Mutating an antibody against the death-on-curing protein

The surface this antibody covers is a mostly helical patch of the death-on-curing protein from Pseudomonadota, where aromatic side chains lie among polar and charged ones. The binder is an Fv, with its heavy and light chains each numbered sequentially rather than by an antibody convention. All structures and outcomes here are computed predictions, and none comes from an experiment.

Target sequence: MGEVTEPVWIEAELALAIHDRQLAEHGGPIGVRDAAALESALGRPRNQWAYGESDLCALAAAYAYGVARNHPFTDGNKRTAWVLARLFLALNNVQVGFAPEDAIQMVLALASGSLGEGEVARWFKARLS

Starting design: VH: EVQLVESGGGLVQPGGSLRLSCAASEFTFSNNAMSWVRQAPGKGLEWVSVINNRGNTYYADSVKGRFTISRDNSKNTLYLQMNSLRAEDTGVYYCARVEKRSLAYWGQGTLVTVSS VL: DIQMTQSPSSLSASVGDRVTITCQASQDIFSDLNWYQQKPGKAPKLLIFDARKLHTGVPSRFSASGSGTDFTFTISSLQPEDIATYYCHQYLTIEQTFGQGTRLEIK

This is the structural model for those sequences.
């Protein structure tokens, strides 16, 4: 096994476009509340990969955790956290299956602090299809 | 039990070079990221560099362009090539095994002294 | 870059005392923080990872808490073998940063 492909990362421009779409579909105030928080949330999965994390579900969980907990946007952080994590998996050819109600509960638990990042990673891992 | 043994430290003049080695045993070396951390005499810890299990390398700004981290998985050995050494590079150099995102296992260090 | 500031820089305490050391990050680092112990003449030893989890074999008198920017490390009942310098360490970013250290001495 000679090559391990670097994951396709989500750049700030794409994250902003996704957030704008979430607001257009669901309403809410637009804008970035904290640009440093967004930059930190998007960089965190890369930094984990740099130190040897190769589990794509763990990296997706890092995206969800960073946005849901650090609130880089004025509104829609929970929805954006969820969509970014799923987009990362899709960009890297990972399919997941889930009931919408389960996803809502996972994201709410993450945002409230009752669900840790590792638990989110296991949530995705259990739903690989 | 994880063992990390550094070697290659010594006295060198400013502008000189040294190559540090870290021999690893008792784990599958190729599976882990490895890091160098240094400590000037009487001072705190300073992260220097990391090489991940895929061979990607990253450096502190203070050493970029002068130091090169590398690994030879067939010899279970981590290296640090230090060029253009300066007095402020003086210190004990530790190798450490990254476990998840912590420096969980450390060697005992090798002393590098950069002095005229 | 993320600066990590420890308080106090040094302290002396008696055996049995409760000892508290704090660490403040210059920005939110979530819980991406470790605590290390370095005894004189020895390599650092990981005590606590993920801000509060004890590493294997670490005595239960050691504990830690915090998230975001403010973190606390506690020794509930100081023992003679706890003479060391203690460091916090952030790993949010690729370039990792240690606090300046807190030297603990026993009276």

At the start, target Tyr51 is surrounded by heavy Ala33, Trp47, Val50 and Val98 and light Ile94 and Gln96. The heavy CDR-H2 loop covers target Trp49 and Ala50, while the light chain reaches Arg44, Asn47, Tyr65 and Asn70. Each design below is made from the best design so far and compared with it.

1. Heavy R101Y is predicted to be neutral. Heavy Arg101, in CDR-H3, rests against target Gln48 and brings its positive charge near target Arg44. Tyrosine removes that pairing of like charges, keeps the Gln48 contact and also reaches Tyr51. These apparent advantages bring no net gain, and the starting design is retained.

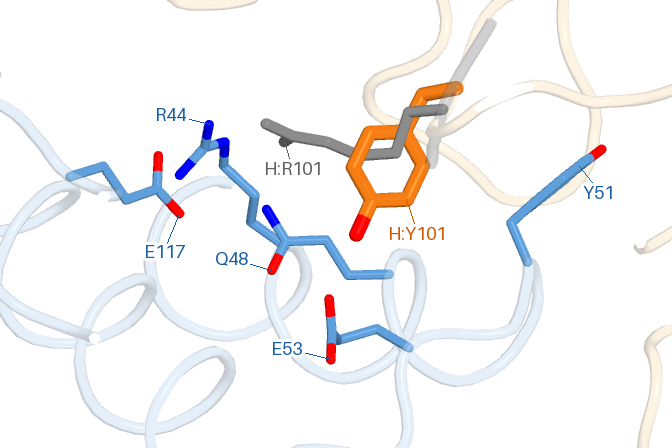
Heavy R101Y near target Arg44, Gln48 and Tyr51, with the old side chain gray, the new one orange and target residues blue. These views use one predicted model apiece and draw its polar contacts as dashes; the description keeps to bonds found in a majority of the models.

2. Light F30Y+D32N leaves the modelled interaction about as strong as before. In CDR-L1, Phe30 lies against target Arg44, Tyr65, Gly66 and Asn70, whereas tyrosine keeps only Asn70. Replacing light Asp32 with asparagine removes a salt bridge to Arg44. Across the interface, heavy Asn53 gains a hydrogen bond to the backbone of target Gly52, which may offset these losses. Neither mutation is kept.

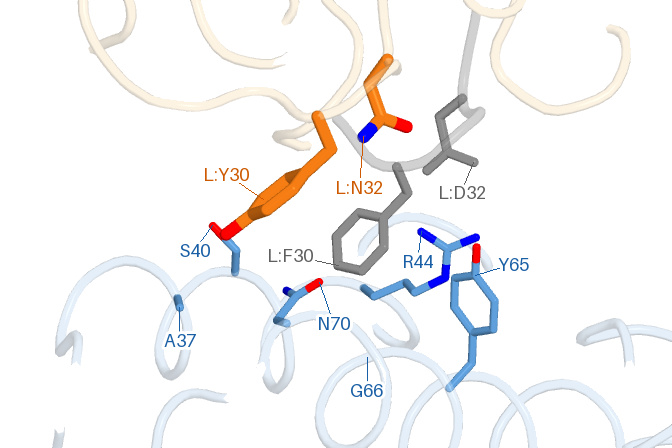
Light F30Y+D32N beside target Arg44, Tyr65, Gly66 and Asn70.

3. Light F30L comes out ahead in the prediction. Leucine keeps the contacts with target Arg44, Tyr65 and Asn70 and gives up Gly66, while heavy Asn56 loses its packing on target Trp49. A smaller, more flexible hydrophobic side chain may fit this patch more comfortably than a ring, although the contacts alone do not explain the gain. This becomes the best design so far.

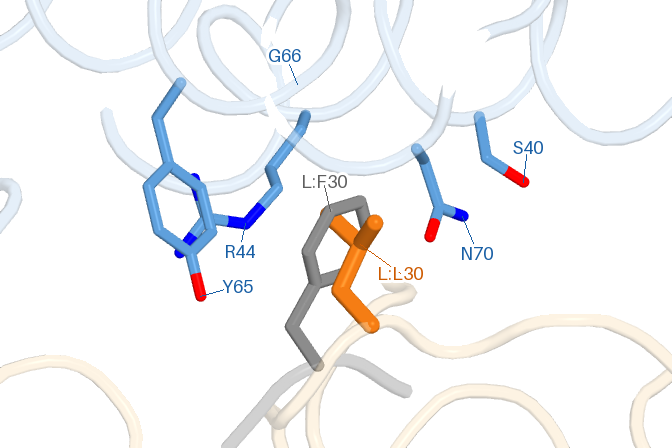
Light F30L with target Arg44, Tyr65, Gly66 and Asn70.

4. Heavy L103F + light Q96R is predicted to be beneficial. Heavy Leu103, in CDR-H3, has no stable contact with the target, but phenylalanine reaches Tyr51. In CDR-L3, arginine lies against Tyr51 as Gln96 did, and its longer side chain adds a hydrogen bond to target Asn47. The CDR-H2 hydrogen bonds also rearrange: heavy Asn52 switches from the backbone of Ala50 to that of Trp49, Arg54 switches from the backbone of Trp49 to that of Val4, and Asn56 gains a bond to Trp49. Either mutation could be responsible, and both are carried forward.

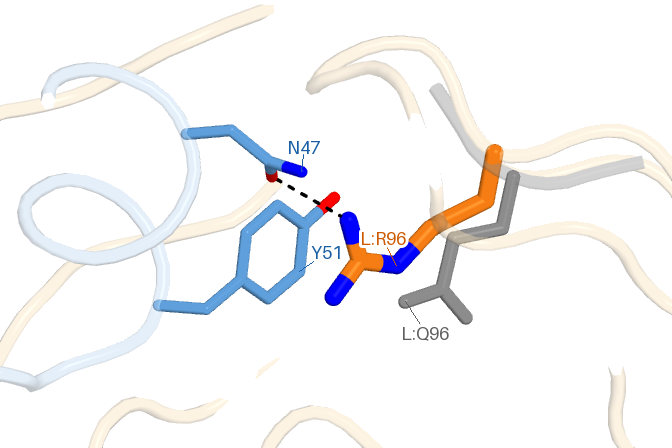
Light Q96R next to target Asn47 and Tyr51.

5. With light L30I+R96G, the modelled interaction gets much weaker. Isoleucine keeps the contacts that leucine makes here, with target Tyr65 and Asn70, and adds Arg44. Glycine has no side chain, so light position 96 loses both its hydrogen bond to Asn47 and its packing on Tyr51. The gap left beside Tyr51 is the likelier cause, though the two mutations are not tested separately. Both are discarded.

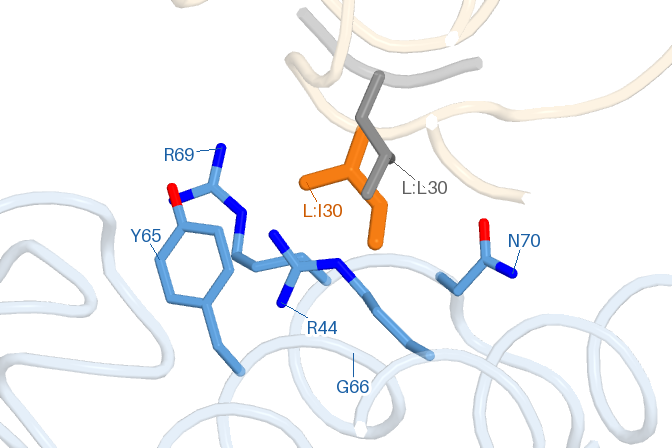
Light L30I among target Arg44, Tyr65, Arg69 and Asn70.

6. Light D32Q is predicted to be deleterious. The salt bridge from light Asp32 to target Arg44 becomes an uncharged hydrogen bond, and light Arg96 loses its bond to Asn47. Charge is probably not the whole explanation, since asparagine was tolerated here in design 2, albeit with other differences in the sequence. The longer glutamine may also disturb neighbouring contacts. Aspartate stays.

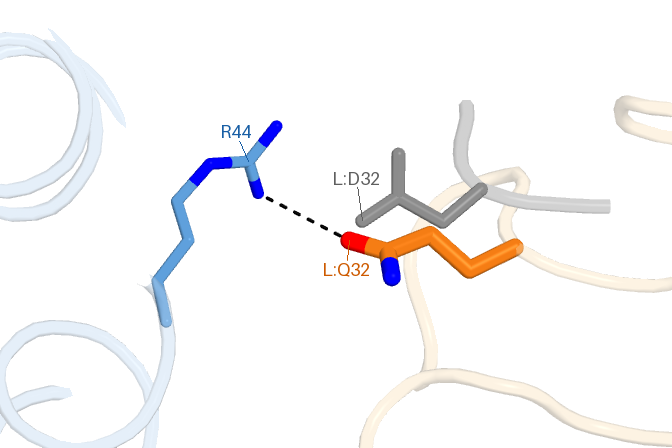
Light D32Q facing target Arg44.

7. Heavy N52D + light Y91L falls far behind in the prediction. Heavy Asn52 donates a hydrogen bond to the backbone of target Trp49 and packs against Ala50. Aspartate has a similar shape but cannot donate that bond, and it only grazes this stretch. In CDR-L3, leucine loses the backbone hydrogen bond that Tyr91 makes to target Asn47, and the bond from light Arg96 to Asn47 goes too. With both regions disturbed, the loss cannot be assigned to one mutation, and neither is kept.

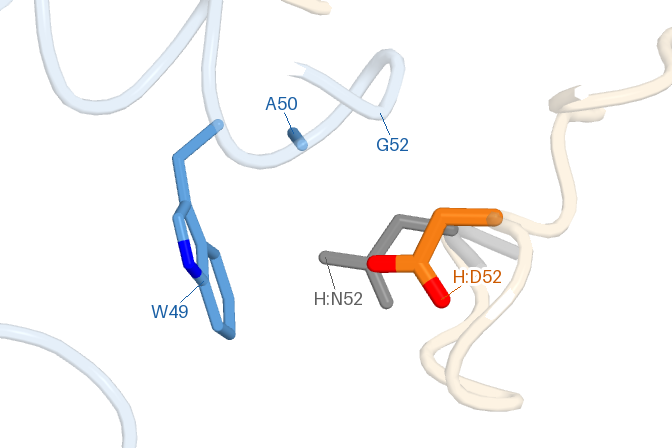
Heavy N52D alongside target Trp49, Ala50 and Gly52.

8. Heavy N52S weakens the modelled interaction. Serine makes only glancing contact with target Trp49, Ala50 and Gly52, and the backbone hydrogen bond made by asparagine is lost. Serine can donate a hydrogen bond but is probably too short to do so here. Together with design 7, this suggests that the position needs both the reach and the donor group of asparagine, which is retained.

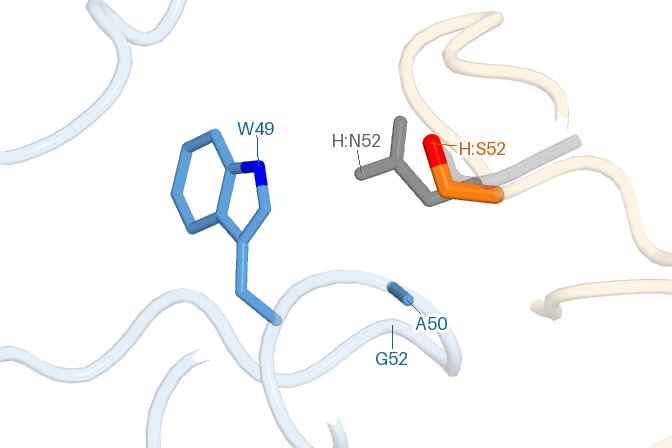
Heavy N52S alongside target Trp49, Ala50 and Gly52.

9. For heavy N56A + light L92A, the prediction is beneficial. Alanine at heavy position 56 gives up the hydrogen bond to target Trp49 but still packs against it. Light position 92 binds target Asn47 through its backbone, so that bond survives the shorter side chain. Heavy Arg54 loses its bond to the backbone of Val4. No new contact accounts for the improvement, though trimming these side chains may ease crowding. The pair is carried forward in the new best design so far.

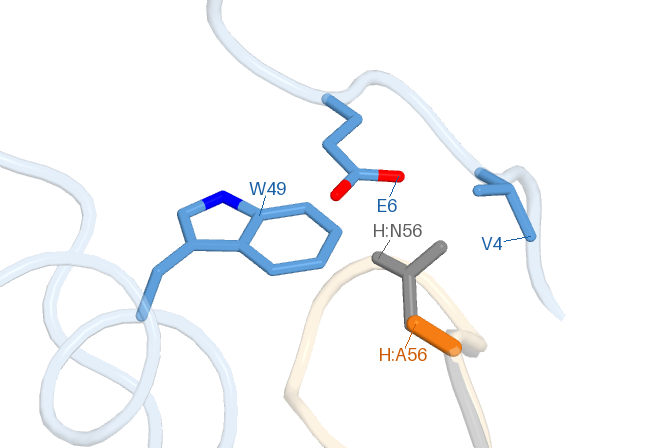
Heavy N56A near target Val4, Glu6 and Trp49.

10. Heavy Y58W+V98W makes no clear difference to the prediction. Tryptophan at position 58 extends the contact of tyrosine with target Ala50 to include Trp49. At position 98, tryptophan lies against Tyr51 just as valine does, while heavy Arg101 loses touch with Gln48. The extra aromatic bulk seems to be accommodated without reward, and the mutations are not kept.

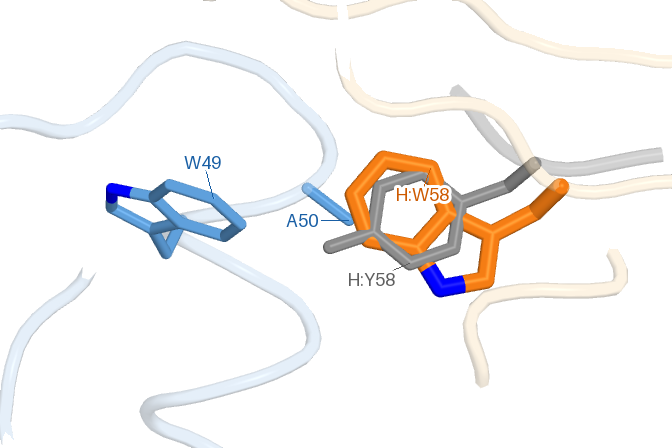
Heavy Y58W by target Trp49 and Ala50.

11. Heavy R101Y, now in a different background, is again predicted to be neutral. Here heavy Arg101 forms a salt bridge with target Glu117 while still lying close to Arg44. Tyrosine keeps only the packing on Gln48. Removing an attraction and a repulsion together may roughly cancel, and arginine remains.

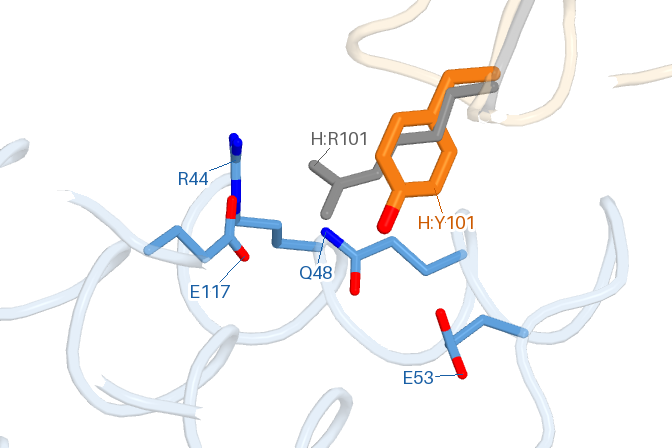
Heavy R101Y with target Arg44, Gln48 and Glu117.

12. Heavy R54K+R101T comes out level with the best design so far. Lysine at position 54 stays against target Trp49 but loses the contact arginine has with Val4. Threonine at position 101 makes no lasting contact, giving up Gln48 and Glu117 while relieving the repulsion from Arg44. As with tyrosine, the result suggests that this position contributes little overall. Neither mutation is adopted.

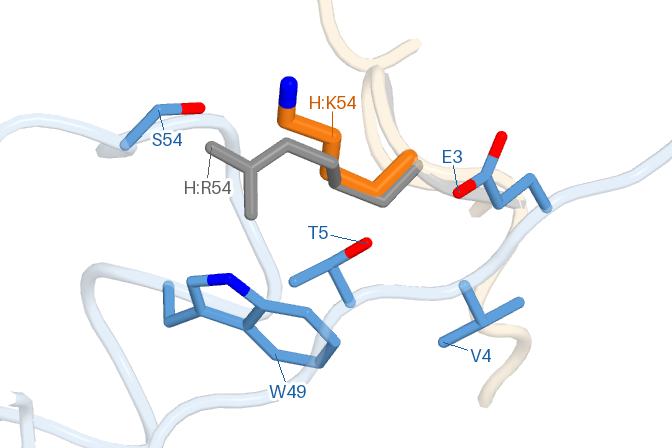
Heavy R54K near target Val4 and Trp49.

13. Heavy R54K alone leaves the modelled interaction essentially unchanged. Lysine packs on target Val4 and Trp49, as arginine does. Both have a long hydrocarbon stem and a positive tip, which seems to make them interchangeable here. Arginine is kept.

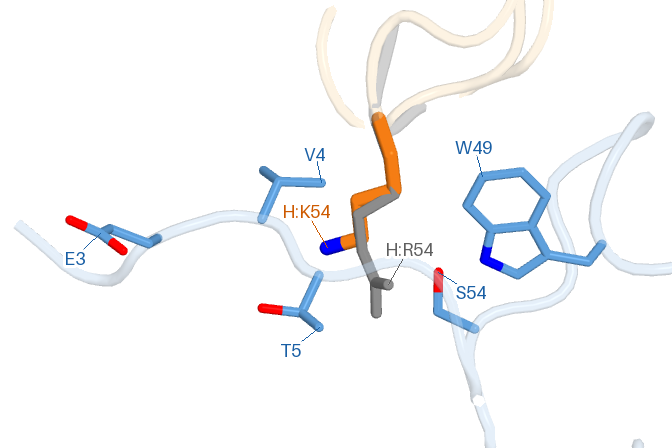
Heavy R54K with target Val4, Thr5 and Trp49.

14. Heavy F103I is predicted to be neutral. Isoleucine loses the contact that phenylalanine makes with target Tyr51, at no evident cost. This hints that light Q96R supplied more of the gain in design 4, an inference consistent with design 5. Phenylalanine stays.

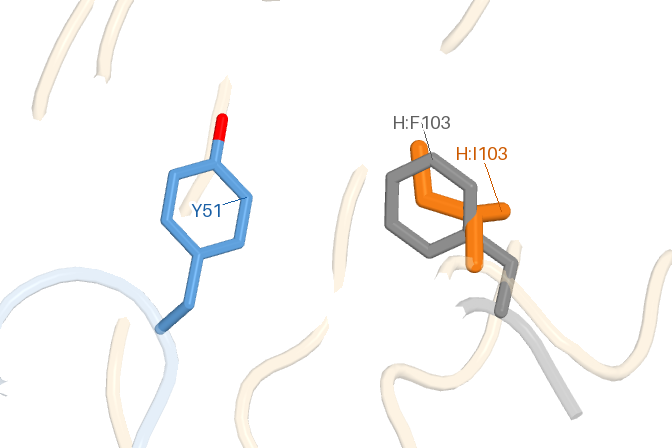
Heavy F103I beside target Tyr51.

Design 9 is the best overall. It carries heavy N56A+L103F and light F30L+L92A+Q96R, comes out far ahead of the starting design in the prediction, and has a confidently modelled interface.

Final design: VH: EVQLVESGGGLVQPGGSLRLSCAASEFTFSNNAMSWVRQAPGKGLEWVSVINNRGATYYADSVKGRFTISRDNSKNTLYLQMNSLRAEDTGVYYCARVEKRSFAYWGQGTLVTVSS VL: DIQMTQSPSSLSASVGDRVTITCQASQDILSDLNWYQQKPGKAPKLLIFDARKLHTGVPSRFSASGSGTDFTFTISSLQPEDIATYYCHQYATIERTFGQGTRLEIK

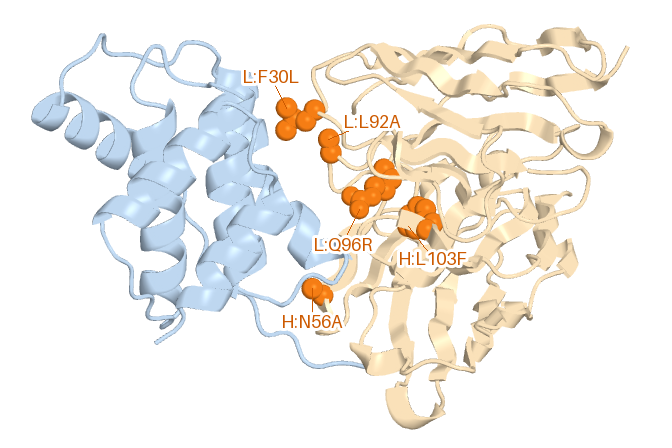
The whole final complex, with the target pale blue, the binder pale orange and the side chains that differ from the start as orange spheres.

The predictions favor a binder that encloses target Tyr51 and forms hydrogen bonds to the stretch around it. Heavy Ala33, Val50 and Val98 and light Ile94 supply nonpolar packing, and heavy Trp47 adds a hydrogen bond. Light position 96 appears best served by arginine, which spans Tyr51 and Asn47, while the backbone at light positions 91 and 92 also holds Asn47. Heavy position 52 favors asparagine as a donor to the backbone of Trp49. Light position 32 favors aspartate over glutamine opposite Arg44, and light position 30 favors leucine over phenylalanine beside Tyr65.

Alanines at heavy 56 and light 92 are favored as a pair, while heavy 54, 101 and 103 tolerate the substitutions tried. Larger rings at heavy 58 and 98 bring no predicted gain together. The changes to avoid are serine at heavy 52, glutamine at light 32, and the combinations that strip the side chain from light 96 or pair aspartate at heavy 52 with leucine at light 91.